This site poses a mixed chemical problem: its strands present greasy valine, leucine and methionine side chains among polar and charged ones, so a binder has to cover the former while accommodating the latter. The target is large ribosomal subunit protein bL21 from Gammaproteobacteria, and the binder is a 91-residue helical minibinder.

Target sequence: MYAVFESGGKQHRVVPGETLTLERLDAPIGSDVSFDSVLMVKDQEKDKVSVGTPYLANCKVNARVVSHSRQPKITVIKFKRRKNYLRRKGHRQHTTLVEITSIEQKGK

Starting binder: DRHMYRLIAERARVILREIEATRGGPVPEGVAQRFIDAQRDAAAVEPAARGVMIDPEIMLEIYDEEEDERVTYIVFREQAKTLIAFLDRLQ

Co-folded model of the target and the binder:
Amino acid sequence: MYAVFESGGKQHRVVPGETLTLERLDAPIGSDVSFDSVLMVKDQEKDKVSVGTPYLANCKVNARVVSHSRQPKITVIKFKRRKNYLRRKGHRQHTTLVEITSIEQKGK
Amino acid sequence: DRHMYRLIAERARVILREIEATRGGPVPEGVAQRFIDAQRDAAAVEPAARGVMIDPEIMLEIYDEEEDERVTYIVFREQAKTLIAFLDRLQ
């Protein structure tokens, strides 16, 4: 069983138990989060696939927040030559690691 | 650009007919690649297309990893229909 869902403007193909790095979520470590923007679900046991147009209305991907992290600052080799170039290249990405706990399909 | 929307939609219609001709069997690799190319071209002309479709990279992953050819058939068929419908609404 797997699903494709969207979070933070990006799509992810996931199975339950998988860990996944997402763009920063404003949620505490250990808390549960749900994603409603599910584009498809493949049911492992029933030989069925559901594809949304674009989203499936009765599906959620559930996850638990594992950690928050900042990506390493991009090395800015040209800081001596162009200072505004440094600022554009030095931006750190903020991420959240989640563990996928379940894929829900209601009305099955 | 209406002209580009029409051209891409027509490419997608040809691809959909080729997918449907398999009758649930294997989608040929060339057909799958042409659909993914059409997805990318649509998103280049109209970025909103990315919000209504499964990402091309995920479509490739499904095509490459899915052992059940009927799953691949359904996913590509429905995505081709969605792309066509999206582009037709812009005209």

All structures are computed, and effects on binding come from a model's scoring of the interface rather than from measurement.

At the start, binder residues I54, I58, I74 and V75 lie across a surface that includes target V4, L39, M40 and V49. Binder glutamates E61 and E65 form salt bridges with target R13, and binder E66 pairs with target K42. Each trial makes one or more swaps in the incumbent, the best design so far.

## Trial 1: M53W + D55N

What happens with M53W + D55N, in the binder loop beside target Q11?

Prediction: Computed binding goes down sharply. Both original residues make backbone hydrogen bonds to Q11, but the variant cannot be placed reliably, so its contacts are unknown. Either tryptophan's bulk or the loss of aspartate's charge might be responsible.

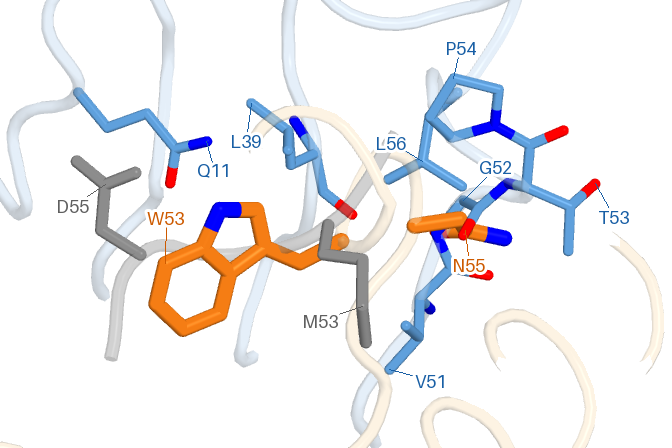
M53W + D55N laid onto the earlier design's pose, with old side chains gray, new ones orange, and target Q11, L39, V51, G52, T53, P54 and L56 blue. Dashes in these pictures mark polar contacts in a single prediction; the text follows the consensus of the predictions, so the two can differ.

## Trial 2: E67G

Does E67G, which removes a loop side chain, matter?

Prediction: The variant is superior by the score and becomes the incumbent. Neither residue makes lasting contact with the target, and neighboring binder E66 loses its salt bridge to target K42. The contacts don't explain the gain, though glycine may let the loop turn more easily.

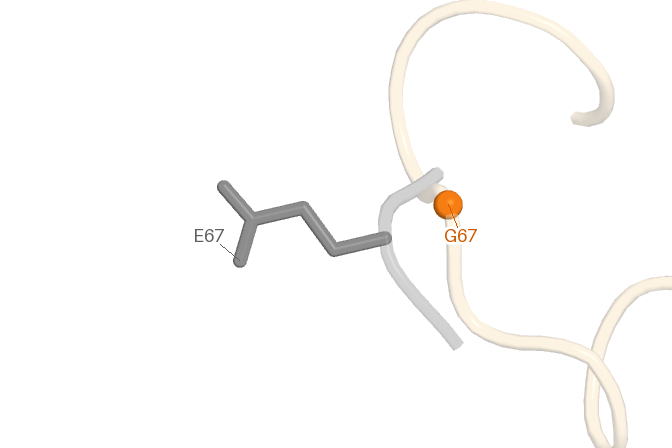
E67G, with no target residue near enough to draw.

## Trial 3: I54L

How does I54L, which moves a branch in a loop side chain, fare?

Prediction: Computed binding is essentially unchanged, and I54 stays. Leucine still covers target L39 and M40 and also reaches V4. That may be offset elsewhere, as binder I58 loses contact with target R13 and binder E66 loses its hydrogen bond to target Y2.

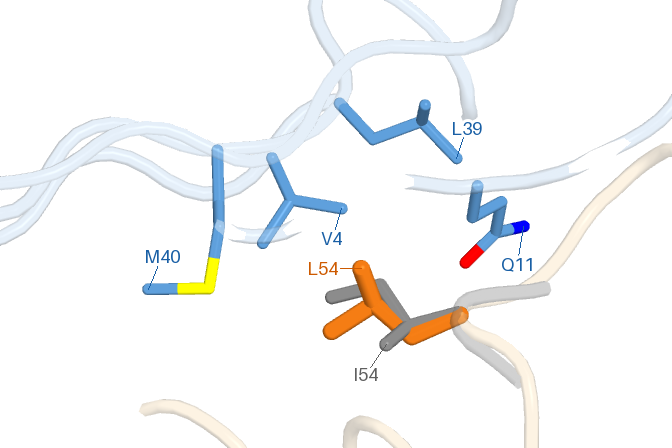
I54L beside target V4, Q11, L39 and M40.

## Trial 4: E61D + T82N

What comes of E61D + T82N, in helices 4 and 5?

Prediction: The pair is about level by the score and is not kept. The shorter D61 gives up the salt bridge to target R13. Where T82 only grazes target G52 and T53, N82 hydrogen-bonds to the G52 backbone and rests against T53. A loss and a gain may be cancelling.

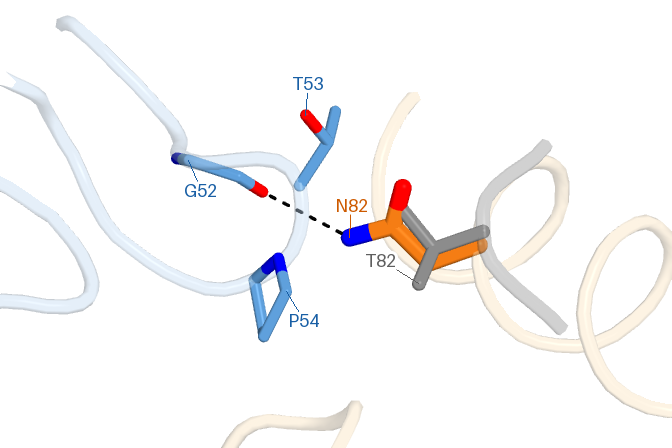
T82N with target G52, T53 and P54.

## Trial 5: A12L

Can A12L, over in helix 1, affect the interface?

Prediction: This design is expected to be a stronger binder, and it takes over as incumbent. Position 12 has no consistent target contact either way, but binder V52 now meets target P54, and binder T82 settles against target T53. The larger leucine perhaps acts indirectly, by adjusting how the helices fit together.

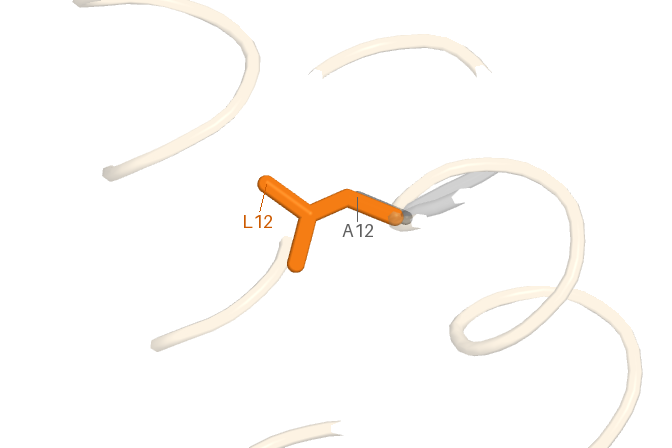
A12L, with no target residue within drawing range.

## Trial 6: R70H

What does R70H do in helix 5?

Prediction: Computed binding holds steady, and R70 remains. Histidine sits against target D47 just as arginine does. Since histidine is mostly uncharged at neutral pH, a full positive charge appears unnecessary here.

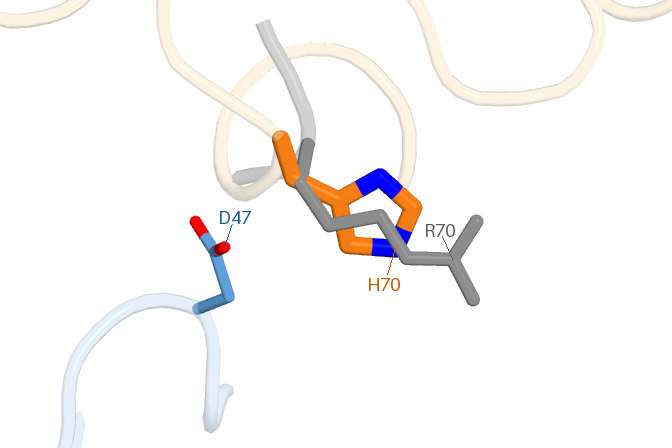
R70H next to target D47.

## Trial 7: V71A + T82D

How does helix 5 take V71A + T82D?

Prediction: The result is far inferior by the score. Binder V71 spans target K42, D47 and V49, whereas alanine reaches only K42. D82 still touches target T53 but adds a charge. Elsewhere, binder D68 gains a salt bridge to K42 and binder V52 leaves target P54. Lost valine packing is a plausible cause, though aspartate may contribute.

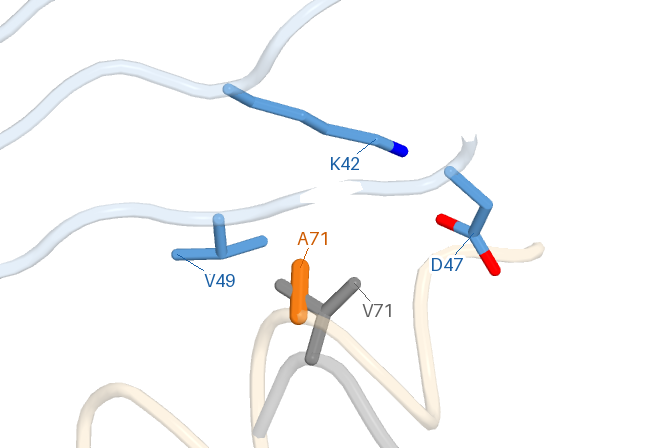
V71A among target K42, D47 and V49.

## Trial 8: I58T + E65Y

What about I58T + E65Y, in helix 4 and the following loop?

Prediction: A much weaker binder is expected. I58 contacts target V4, Q11, H12 and R13, and the smaller, polar threonine retains only V4. Y65 leans on R13 without glutamate's salt bridge, and binder V52 parts from target P54. Packing and charge pairing suffer together, so neither swap can be singled out.

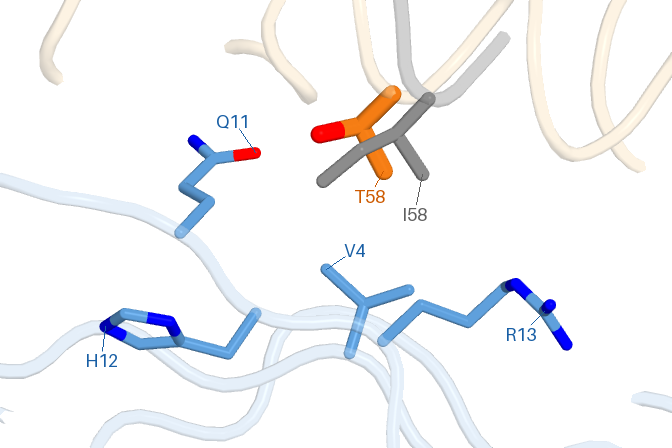
I58T facing target V4, Q11, H12 and R13.

## Trial 9: I58M

How does I58M, alone and still hydrophobic, compare?

Prediction: Computed binding drops steeply. Methionine touches the same target residues as isoleucine, and binder D68 picks up target K46, so the contacts leave the drop unexplained. Together with the threonine variant, this suggests a need for isoleucine's combination of branched shape and nonpolar bulk.

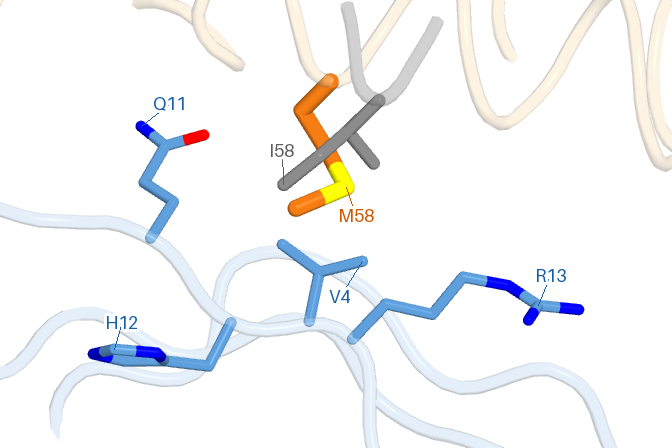
I58M against target V4, Q11, H12 and R13.

## Trial 10: E66Y

What follows when E66Y puts a ring in the loop?

Prediction: The variant is inferior by the score. Tyrosine lies against target Y2 and K42 but lacks glutamate's hydrogen bond to Y2. Binder E69 also ends up near target D47, another acid. The missing bond and that repulsion may outweigh the added packing.

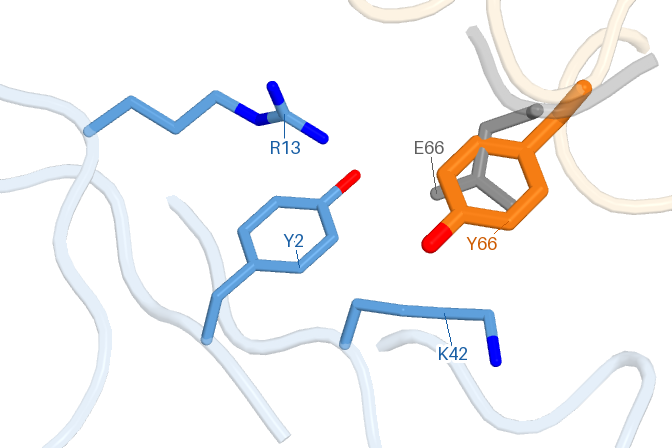
E66Y with target Y2, R13 and K42.

## Trial 11: R70E

What does reversing a charge with R70E do?

Prediction: Computed binding goes down. Position 70 loses its contact with target D47, although binder E66 recovers its salt bridge to target K42. With arginine and histidine both tolerated, repulsion between glutamate and D47 is a reasonable reading.

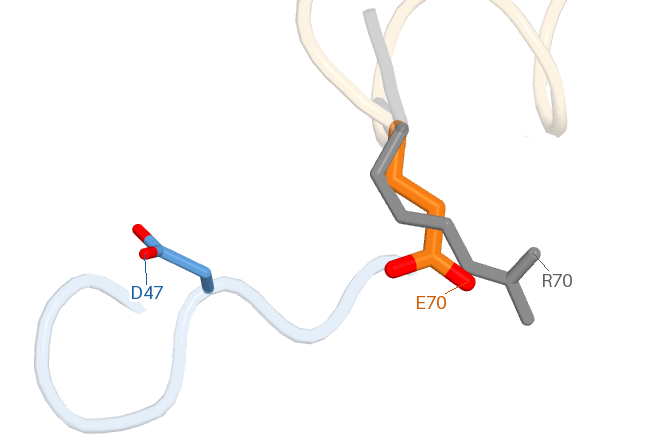
R70E and target D47.

## Trial 12: R13K + D55S

Do the binder swaps R13K + D55S shift anything?

Prediction: The pair is comparable by the score, so the incumbent stands. Binder position 13, in helix 1, has no lasting target contact before or after. In the loop, S55 loses aspartate's packing against target Q11 but keeps the backbone hydrogen bond, which may be the more important interaction.

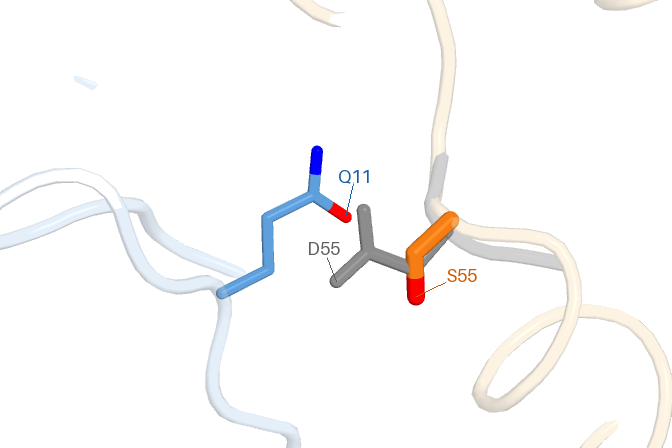
D55S beside target Q11.

## Trial 13: R50K + E61K

How do lysines in helices 3 and 4, R50K + E61K, fare?

Prediction: The design is expected to be a weaker binder. Position 50 merely brushes target Q11 either way, while K61 trades the salt bridge with target R13 for a glancing contact. Binder D68 gains target K46, and binder V52 loses target P54. The E61D variant lost that bridge at no net cost, so positive charge near R13 may be the trouble, though both trials involve a second swap.

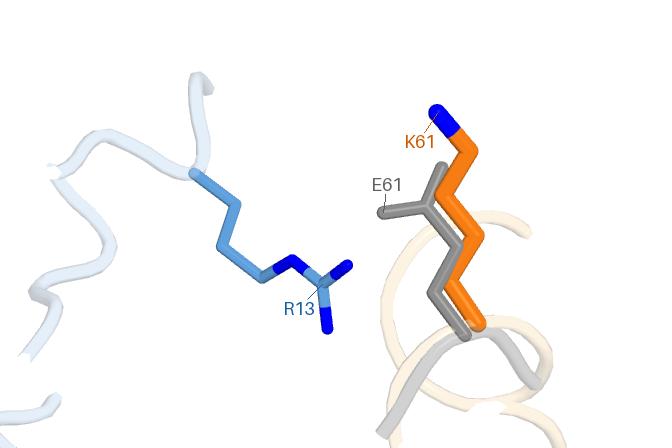
E61K near target R13.

## Trial 14: M53F + T82N

What is the effect of M53F + T82N?

Prediction: Computed binding goes up, and both swaps join the incumbent. F53 preserves the loop's backbone hydrogen bond to target Q11. N82 keeps contact with target T53, and its amide adds a hydrogen bond to the target G52 backbone, while binder V52 loses target P54. The new bond may help, but neither swap is tested alone.

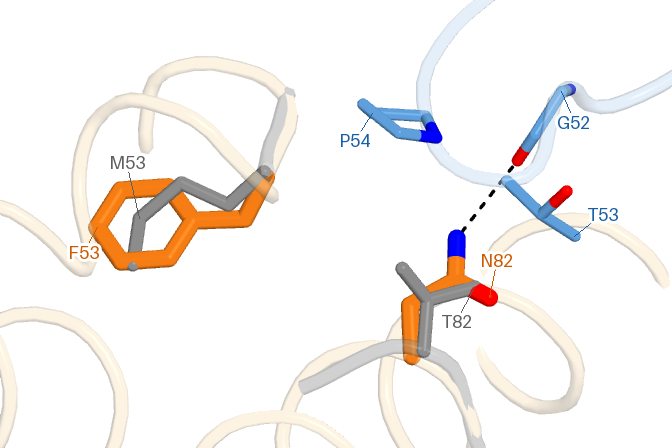
M53F + T82N, shown with target G52, T53 and P54.

## Trial 15: R70E

How does R70E behave in this updated incumbent?

Prediction: Here it is far inferior by the score. Glutamate again loses arginine's contact with target D47, and this time binder V71 loses D47 too. That fits repulsion disturbing the neighboring packing.

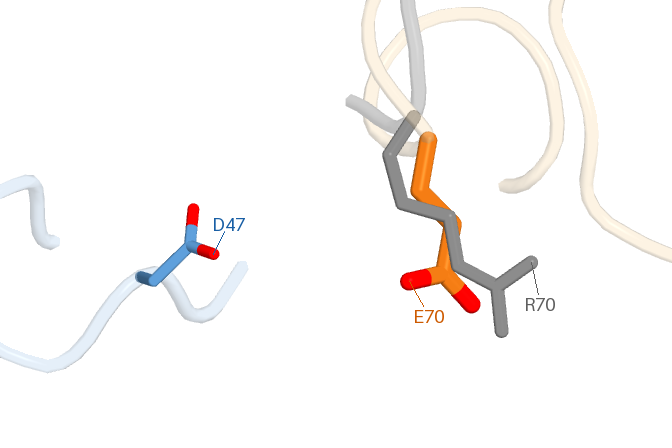
R70E alongside target D47.

## Trial 16: N82P

What does N82P do to helix 5's contacts?

Prediction: A weaker binder is expected, and N82 stays. Proline loses both the hydrogen bond to target G52 and the contact with T53, and it may distort the helix as well. Elsewhere, binder E66 regains its contacts with target Y2, while binder E69 approaches the like-charged target D47.

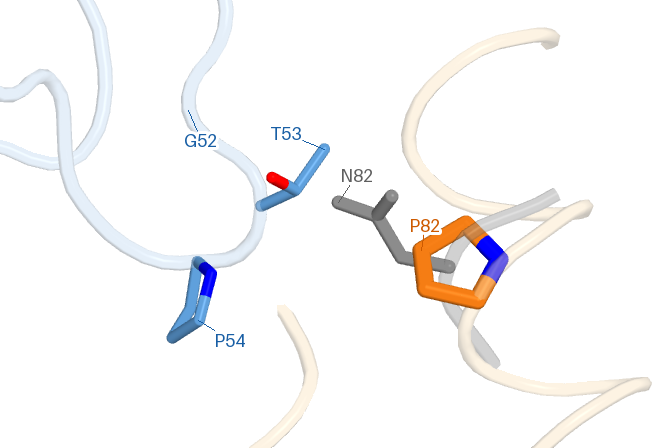
N82P with target G52, T53 and P54.

## What this target wants

The best design overall carries A12L + M53F + E67G + T82N. It has a confidently predicted interface and is expected to be a much stronger binder than the start.

Final binder: DRHMYRLIAERLRVILREIEATRGGPVPEGVAQRFIDAQRDAAAVEPAARGVFIDPEIMLEIYDEEGDERVTYIVFREQAKNLIAFLDRLQ

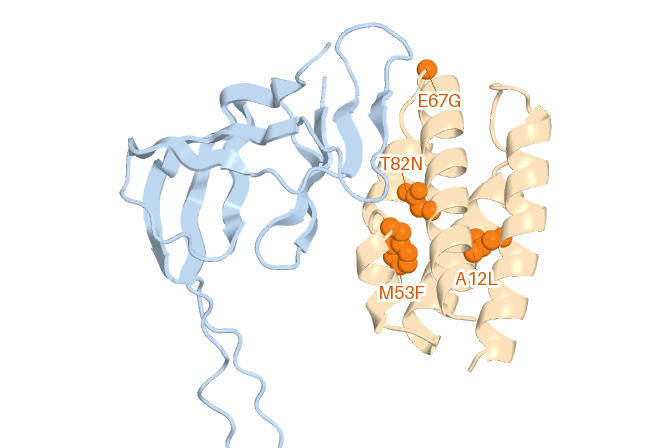
The final complex, with the target pale blue, the binder pale orange, and side chains that differ from the start as orange spheres.

The predictions favor a closely fitted hydrophobic center. That means isoleucine at binder position 58, against target V4 and Q11 through R13, and isoleucine or leucine at 54, over target L39 and M40. Binder I62 and V75 also cover M40, while binder V71 and I74 cover target V49, though none of these is varied alone.

Around that center, the favored design has backbone hydrogen bonds from binder positions 53 and 55 to target Q11, binder E65 paired with target R13, and binder N82 reaching the backbone of target G52. Arginine or histidine suits position 70, opposite target D47. Binder L12 and G67 raise computed binding without steady target contacts, so positions off the interface deserve attention too.

The predictions disfavor methionine at 58, tyrosine at 66, glutamate at 70 and proline at 82. Less certainly, because the evidence comes from paired swaps, they also argue against tryptophan at 53, positive charge at 61 and smaller side chains at 58 or 71.